# Designing a minibinder against a Bacteroidales cupin

The target is a cupin domain-containing protein from Bacteroidales, and the binder is a 63-residue miniprotein. Every structure and binding outcome here comes from computation, not experiment.

Target sequence: MSDNDDNLLKTTELIRTDRSWDGVELPDYPQGRPDLVAIKYEIPAGQKLCWHHHPVMNCGILVQGELTIVSEDGTEKVLHEGEAVVEMVGTVHHGENRGTKAVVLYMFYLSQPGLPLSVQHPEVGK

Starting binder: QRFTAEERARRRVSYFAGDVREARRRYGAGSTNRASLFFEAMLDDAVRKAREQGIEIELDLNQ

Predicted structure:
Amino acid sequence: MSDNDDNLLKTTELIRTDRSWDGVELPDYPQGRPDLVAIKYEIPAGQKLCWHHHPVMNCGILVQGELTIVSEDGTEKVLHEGEAVVEMVGTVHHGENRGTKAVVLYMFYLSQPGLPLSVQHPEVGK
Amino acid sequence: QRFTAEERARRRVSYFAGDVREARRRYGAGSTNRASLFFEAMLDDAVRKAREQGIEIELDLNQ
């Protein structure tokens, strides 16, 4: 490795896992045509999102603010700026912006044609 | 209120079972629709993982 590499491409592995942030093993890749979807979320300070589960694998990176992800059993993950996350598949959760800045989060869904990206559970949030 | 590992596994099975029921309502029995095939596979995976942990799973998908 060169001693003078400050002008070279820098790479940092943010995450490498076969498990979601709660430690649960992700499903195997199912068969089918891909439908990749990238979504930018802008979540105002103080907002709580709807409770939902994802049927498809999804991961992303938080680029502004701080997001608390809450599982239906109360287990929490606090996601900080620059942090990547692998989200739960098949587990009901929601995000809460408990901070004073808007959250900007980019999520990438590994979907297939005709699938919803999320399934809502309004009864959980009461 | 924290769930045990068993409770989490059972709830995950339940959520995918719901997805399978919805796909069957929408696309009909015997469909080769990709969403139907996908949700059936996800449910099978969730059930297999639960049973590997010694959890007894009984499903009725005809609700």
């Amino acid at each position: 490795m060169s001693d003078n590499d400050d002008n070279l491409l820098k790479t940092t592995e943010l995450i490498r896992t076969d498990r979601s942030w709660d430690g649960v093993e992700l499903p195997d890749y199912p068969q089918g045509r891909p439908d990749l979807v990238a979504i930018k979320y802008e979540i105002p300070a103080g907002q709580k999102l709807c409770w939902h589960h994802h049927p498809v694998m999804n991961c992303g990176i938080l680029v502004q603010g701080e997001l608390t992800i809450v599982s239906e059993d109360g287990t929490e993950k606090v996601l900080h700026e620059g942090e990547a996350v692998v989200e739960m598949v098949g587990t009901v959760h929601h995000g809460e912006n408990r901070g004073t800045k808007a959250v900007v989060l980019y999520m990438f869904y590994l979907s297939q044609p005709g699938l919803p990206l999320s399934v809502q559970h309004p009864e959980v949030g009461k | 209120q924290r769930f045990t590992a068993e409770e989490r596994a059972r709830r995950r099975v339940s959520y995918f079972a719901g997805d399978v029921r919805e796909a069957r309502r929408r696309y009909g029995a015997g469909s080769t629709n990709r969403a139907s095939l996908f949700f059936e596979a996800m449910l099978d995976d969730a059930v297999r993982k639960a049973r590997e942990q010694g959890i007894e799973i009984e499903l009725d998908l005809n609700q």

The site consists almost entirely of loops. It includes the target's acidic E25, D28, E72 and D73, the histidines H53 and H121, and nonpolar residues such as P27, P30, P55, V56 and L115. The binder meets it with an N-terminal loop and two helices. Each variant is made from the best design so far, the incumbent, and compared with it.

## M42Y

What happens when tyrosine replaces methionine in the binder's second helix? Computed binding goes down. M42 packs against the target's P27, but with Y42 the complex cannot be placed confidently. The rigid ring may be too bulky for this spot.

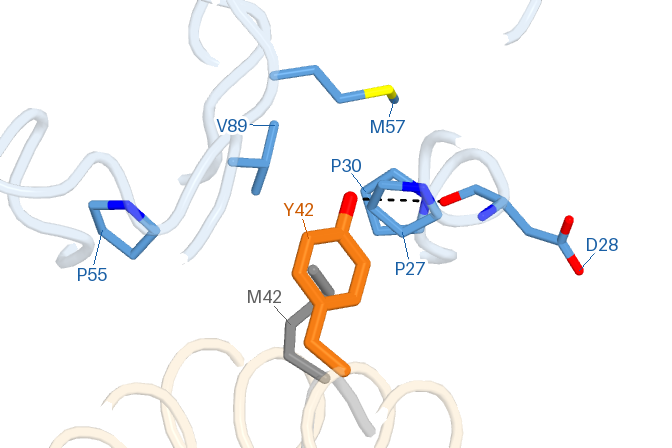
M42Y near target P27, P55 and V89, with the old side chain in gray, the new one in orange and target residues in blue. In every panel, a dashed line is a polar contact in that particular model; the discussion ignores those that don't recur across predictions.

## D19W and A35V

How does the binder fare with a larger residue in each helix? It ranks far lower, and no reliable pose emerges. D19 hydrogen bonds to the target's H53, while A35 grazes G114 and L115. Losing the carboxylate or crowding that loop could each be responsible.

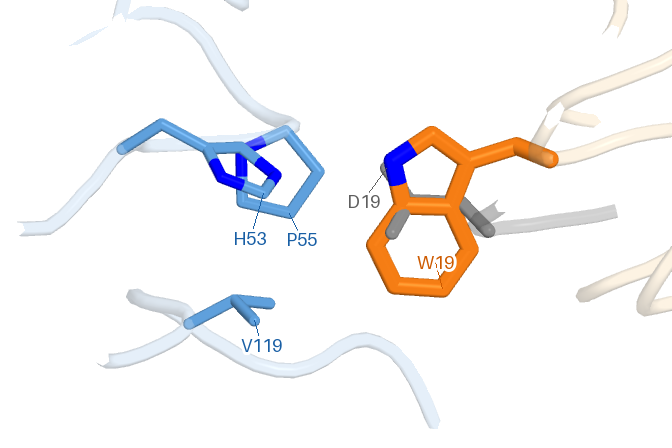
D19W beside target H53, P55 and V119.

## F3E and A35R

What about introducing charges in the N-terminal loop and second helix? This is a far poorer predicted binder, with an uncertain pose. F3 lies against the target's E72 and D73, where glutamate could be repelled, and arginine needs much more room than A35. The effects cannot be separated.

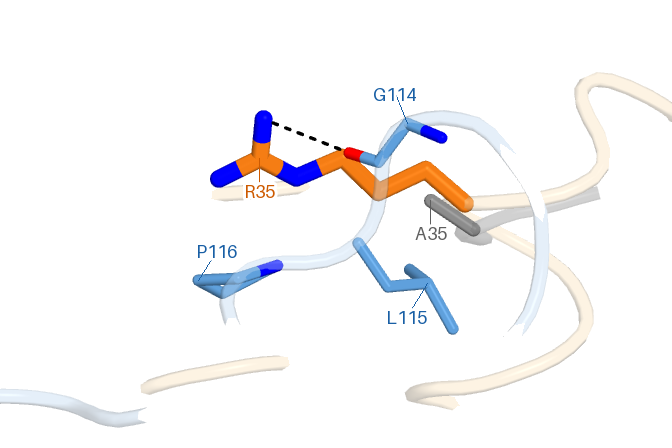
A35R beside target G114, L115 and P116.

## F38Y and D45K

Suppose the second helix gains a hydroxyl and reverses a charge? Computed binding goes up, and both mutations are carried forward.

Y38 retains phenylalanine's packing on the target's P30, V56 and L115, and exchanges packing on P55 for a hydrogen bond to its backbone. D45 lay against P27 and near the like-charged D28; K45 only brushes this loop but should remove the repulsion. The binder's A35 settles onto G114 and L115 and its R34 bonds with Q112, while R12 and F16 lose some packing. Either mutation, or both, could account for the gain.

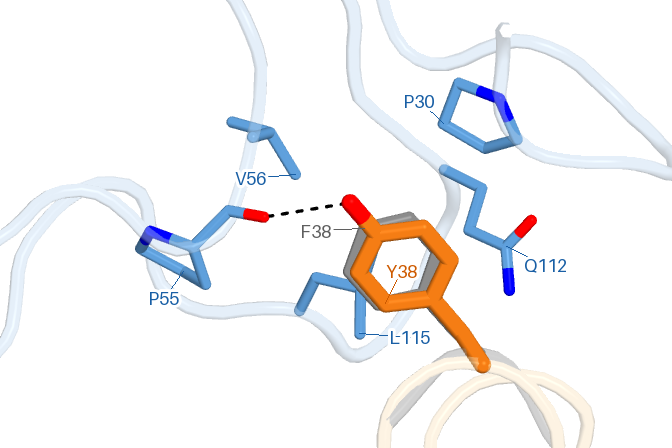
F38Y among target P30, P55, V56 and L115.

## K49R

Does it matter which basic residue sits late in the second helix? The ranking hardly moves, and the incumbent stays. Lysine and arginine each form a salt bridge with the target's E25, so either seems adequate.

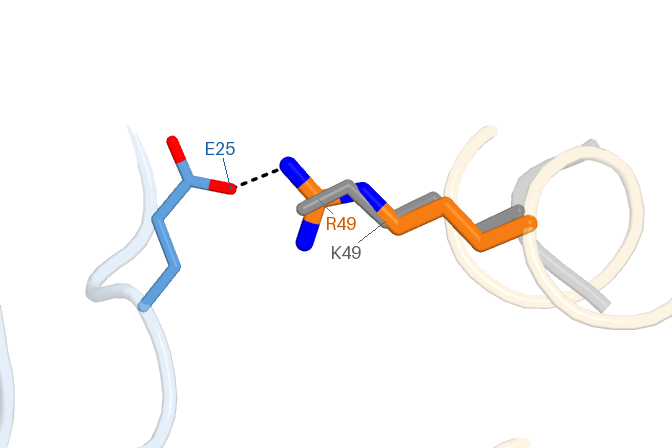
K49R beside target E25.

## R2Y

Can tyrosine stand in for arginine near the N-terminus? The variant ranks lower. R2 packs on and hydrogen bonds to the target's T75, whereas Y2 makes only a backbone hydrogen bond with D73. The neighboring binder residue F3 loses its own bond to D73, suggesting that the loop shifts.

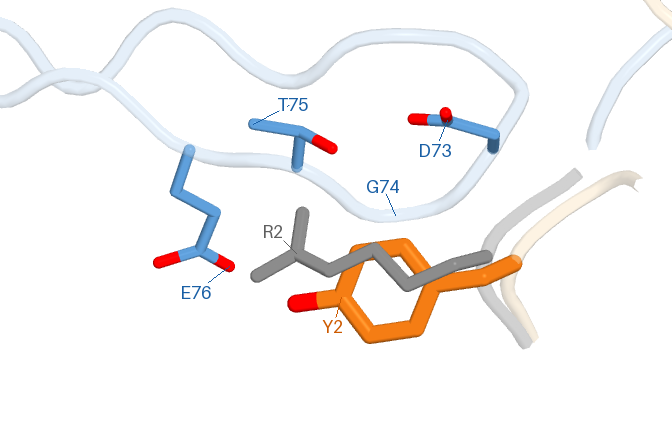
R2Y near target D73, G74, T75 and E76.

## A35S and L37P

What follows from putting serine and proline in the second helix? The result is a poorer predicted binder. S35 gives up alanine's packing on the target's G114 and L115. Position 37 makes no lasting contact in either form, but proline may distort the helix. Hydrogen bonds form elsewhere to T91 and G114 while others to D73 and Q112 vanish, and neither mutation can be singled out.

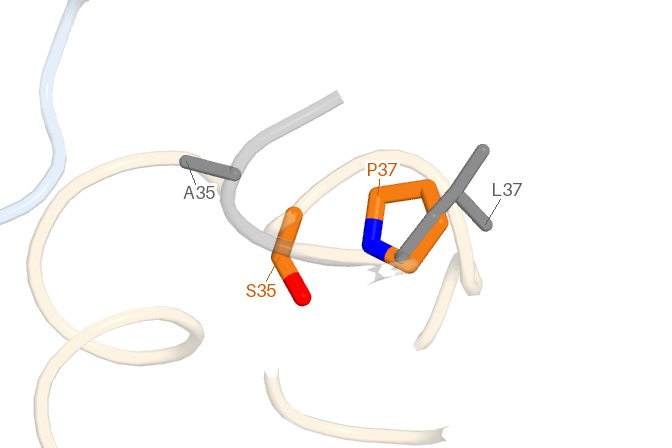
A35S and L37P, with the old binder laid onto the new pose and no target residue close enough to draw.

## M42T

And if position 42 holds a short, branched residue? The variant ranks higher and becomes the incumbent. T42 only skims the target's P27, but the binder's R12 now packs on V24 and G90 and hydrogen bonds to the backbone of E25. Taken with M42Y, this suggests that less bulk here lets the first helix seat more closely.

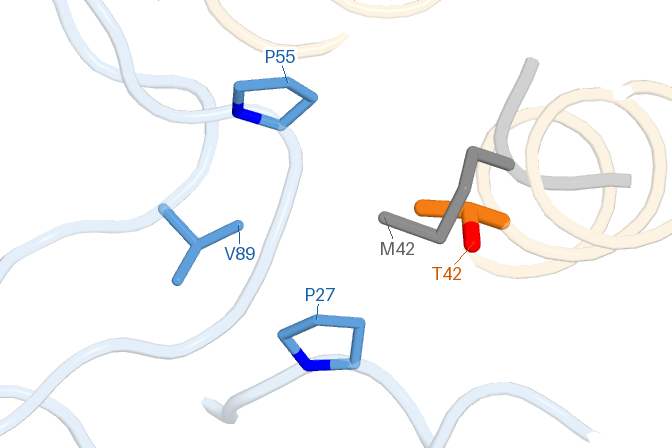
M42T near target P27, P55 and V89.

## D19E

How much can one extra methylene in the first helix matter? Computed binding drops sharply. D19 hydrogen bonds to the target's H53, and E19 yields no dependable pose. Since the charge is unchanged, side-chain length is the likely issue, which would also fit the D19W variant.

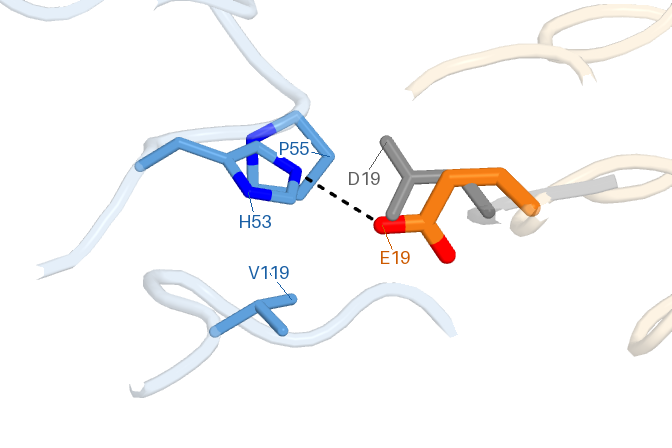
D19E beside target H53, P55 and V119.

## R11I

What does a hydrophobic residue do at position 11 of the first helix? It sends the ranking far down. R11 packs against the target's E72 and forms a salt bridge with it; isoleucine scarcely reaches it and offers no charge. The binder's Y15 also loses packing on H53 and E72, so R11 may help position its neighbor.

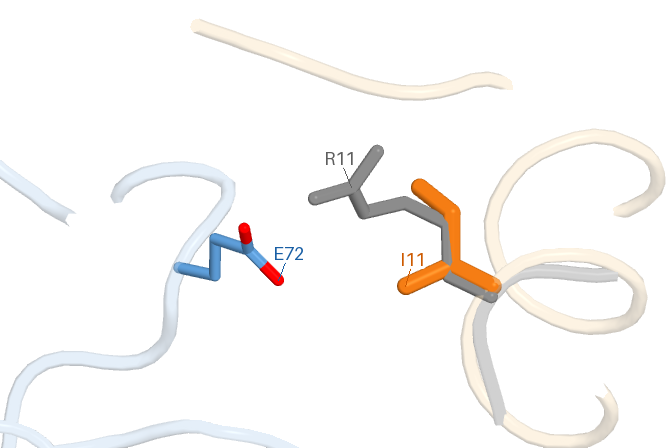
R11I beside target E72.

## Y15F

What is the hydroxyl on this first-helix tyrosine worth? Without it, the design is a much poorer predicted binder. F15 still packs on the target's H53, E72, V92 and H121, but loses tyrosine's hydrogen bond to E72 and its contact with G90. The binder's F3 also loses its bond to D73. The hydroxyl appears to help anchor this region.

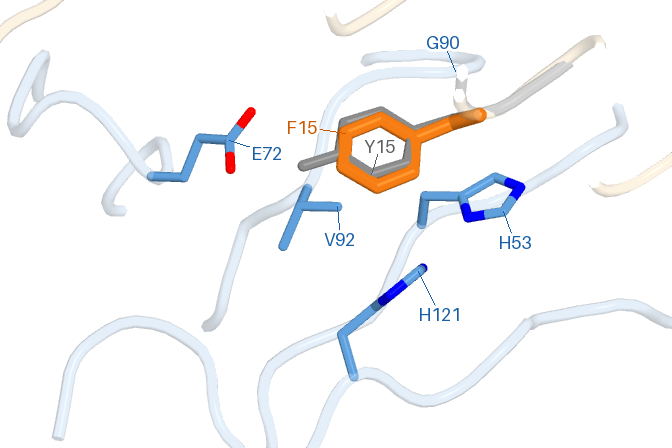
Y15F among target H53, E72, G90, V92 and H121.

## Y27H and K45R

How does histidine in the first helix combine with arginine in the second? Computed binding is about level, and neither mutation is kept. Y27's faint contact with the target's G114 disappears. K45, which forms a salt bridge with D28 in the incumbent, gives way to an arginine paired with E25. The binder's R12 loses its bonds to the E25 and V89 backbones, and the contacts do not explain why this costs so little.

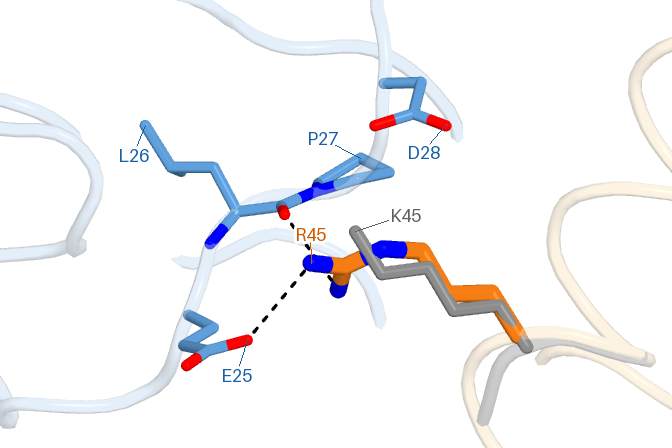
K45R beside target E25, L26, P27 and D28.

## R12E

What if the charge at position 12 of the first helix is reversed? The variant ranks far lower. R12 packs on the target's V24 and G90 and hydrogen bonds to the backbones of E25 and V89. Glutamate makes only glancing contact, cannot donate to backbone carbonyls and may repel E25. The salt bridge from the binder's K49 to E25 is lost too.

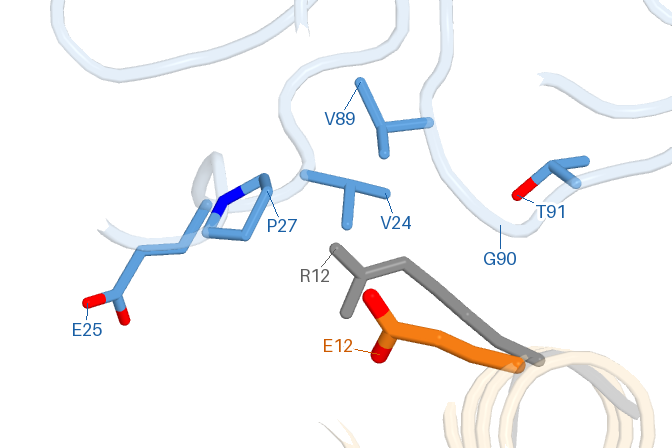
R12E near target V24, E25, V89 and G90.

## A35H

How does histidine do at position 35, with no other mutation? Computed binding falls. H35 keeps alanine's packing on the target's G114 and L115 and adds a hydrogen bond to the P113 backbone. The binder's K45 gains a bond to L26, while R34 trades its bond to Q112 for packing. These contacts give no clear reason for the decline, though the ring may crowd the loop.

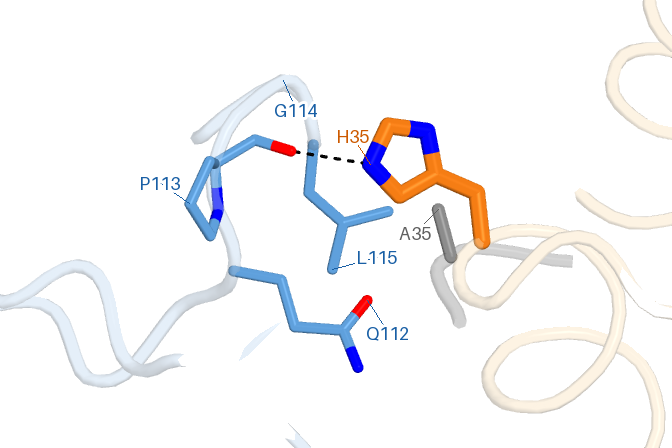
A35H beside target Q112, P113, G114 and L115.

## Y38I

Can isoleucine take over from the tyrosine at position 38? The variant is a far poorer predicted binder, with no trustworthy placement on the target. Isoleucine probably cannot span P30, V56 and L115 as the ring does, and it has no hydroxyl for the P55 backbone.

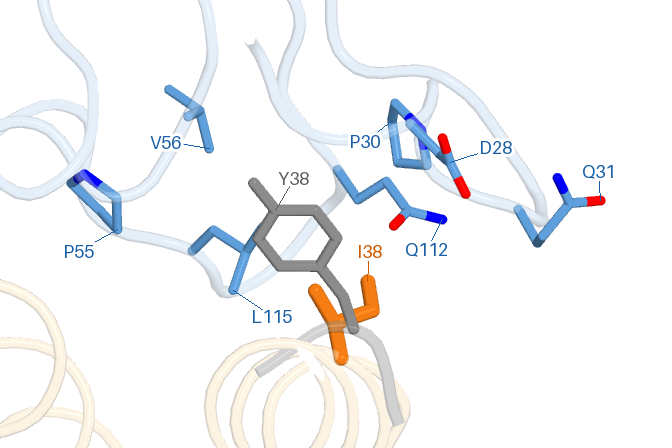
Y38I near target P30, P55, V56 and L115.

## F39L

What about an aliphatic residue one position further along? Computed binding rises, giving a new incumbent. F39 packs on the target's P55, L115 and P116, and leucine keeps only L115. The binder's D19 now packs on P55, although R34 loses its bond to Q112. Removing the ring may let D19 settle closer.

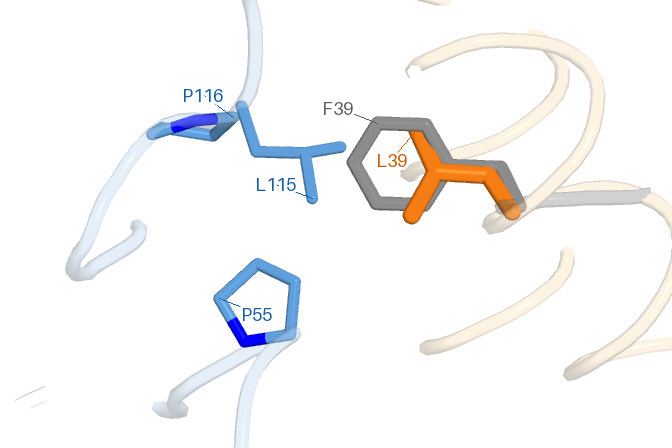
F39L near target P55, L115 and P116.

## Y38L

How does leucine fare at position 38? It ranks far below the incumbent. L38 touches the target's P30 and L115 but loses V56 and the hydrogen bond to P55. The binder's D19 also stops packing on P55, while K45 gains a bond to L26. Together with Y38I, this suggests that the position needs an aromatic ring's reach.

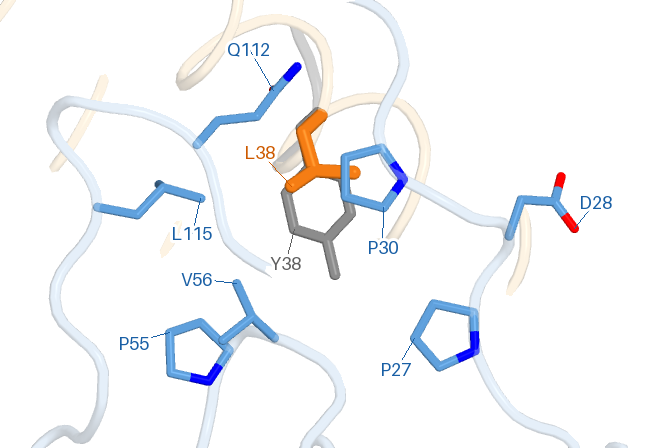
Y38L near target P30, P55, V56 and L115.

## R24Y

What does tyrosine do at position 24 of the first helix? Computed binding is essentially unchanged, so R24 stays. Neither residue makes lasting contact with the target. Hydrogen bonds appear from the binder's R34 to Q112 and K45 to L26, without evident benefit.

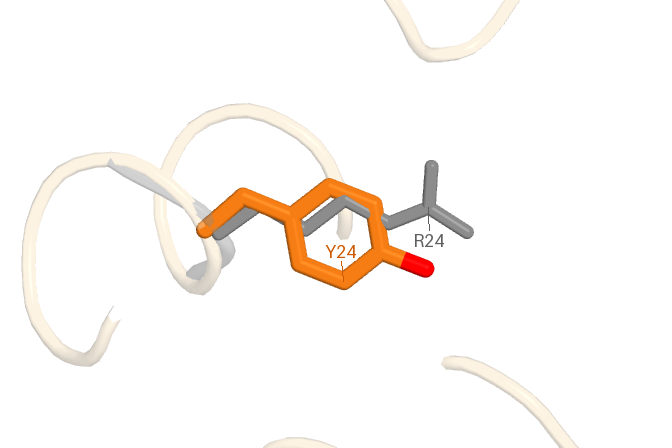
R24Y, with no target residue close enough to draw.

## Y15F in the L39 design

Does phenylalanine at position 15 behave differently alongside L39? It again ranks lower, though less severely. The hydrogen bond to the target's E72 and the packing on G90 are lost as before. This time the binder's F3 keeps its bond to D73 and K45 gains one to L26, which may soften the loss.

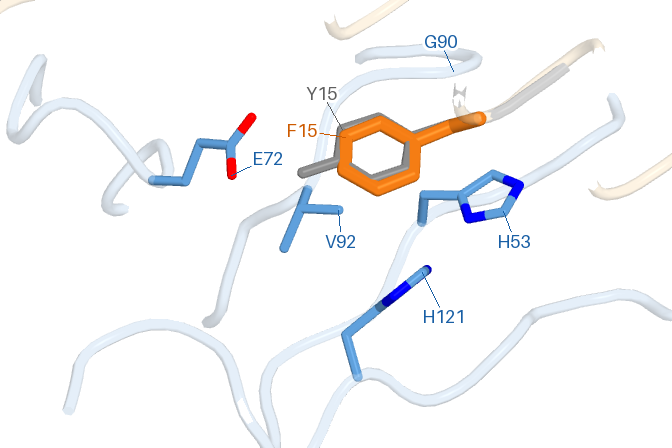
Y15F in the L39 design, among target H53, E72, G90, V92 and H121.

## The final design and what the target wants

The best design carries F38Y, L39 in place of F39, M42T and D45K. It ranks far higher than the start, and its predicted interface is confident.

Final binder: QRFTAEERARRRVSYFAGDVREARRRYGAGSTNRASLYLEATLDKAVRKAREQGIEIELDLNQ

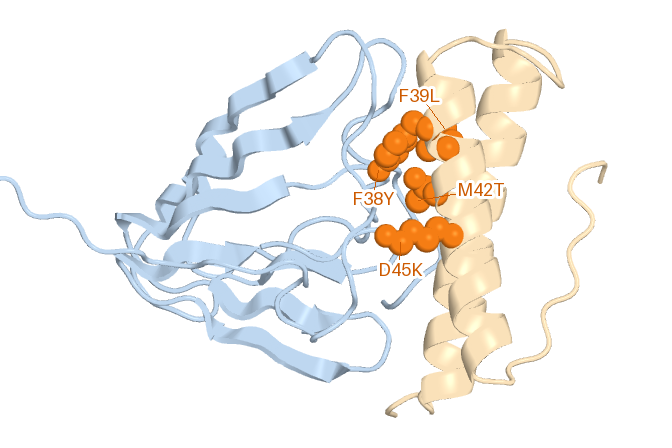
The final complex, with the target in pale blue, the binder in pale orange and side chains that differ from the start as orange spheres.

The predictions favor a binder that meets this target's acidic loops with positive charge: R11 at E72, R8 at D73, and lysine or arginine at 45 and 49 near D28 and E25. In the N-terminal loop, R2 holds the target's T75 and F3 lies on E72 and D73.

They also favor precise hydrogen bonding: the binder's R12 to the E25 and V89 backbones, Y15 to E72, and a short aspartate at 19 to H53. Position 38 suits an aromatic ring across P30, V56 and L115, with tyrosine also bonding to P55. Around it, modest side chains do best: alanine at 35, leucine at 39 and threonine at 42.

The modelled results argue against bulk at 35 or 42, a longer side chain at 19, an acid at 12, an aliphatic residue at 11 or 38, and removing the Y15 hydroxyl. At this site, fit appears to matter more than the number of contacts a side chain makes.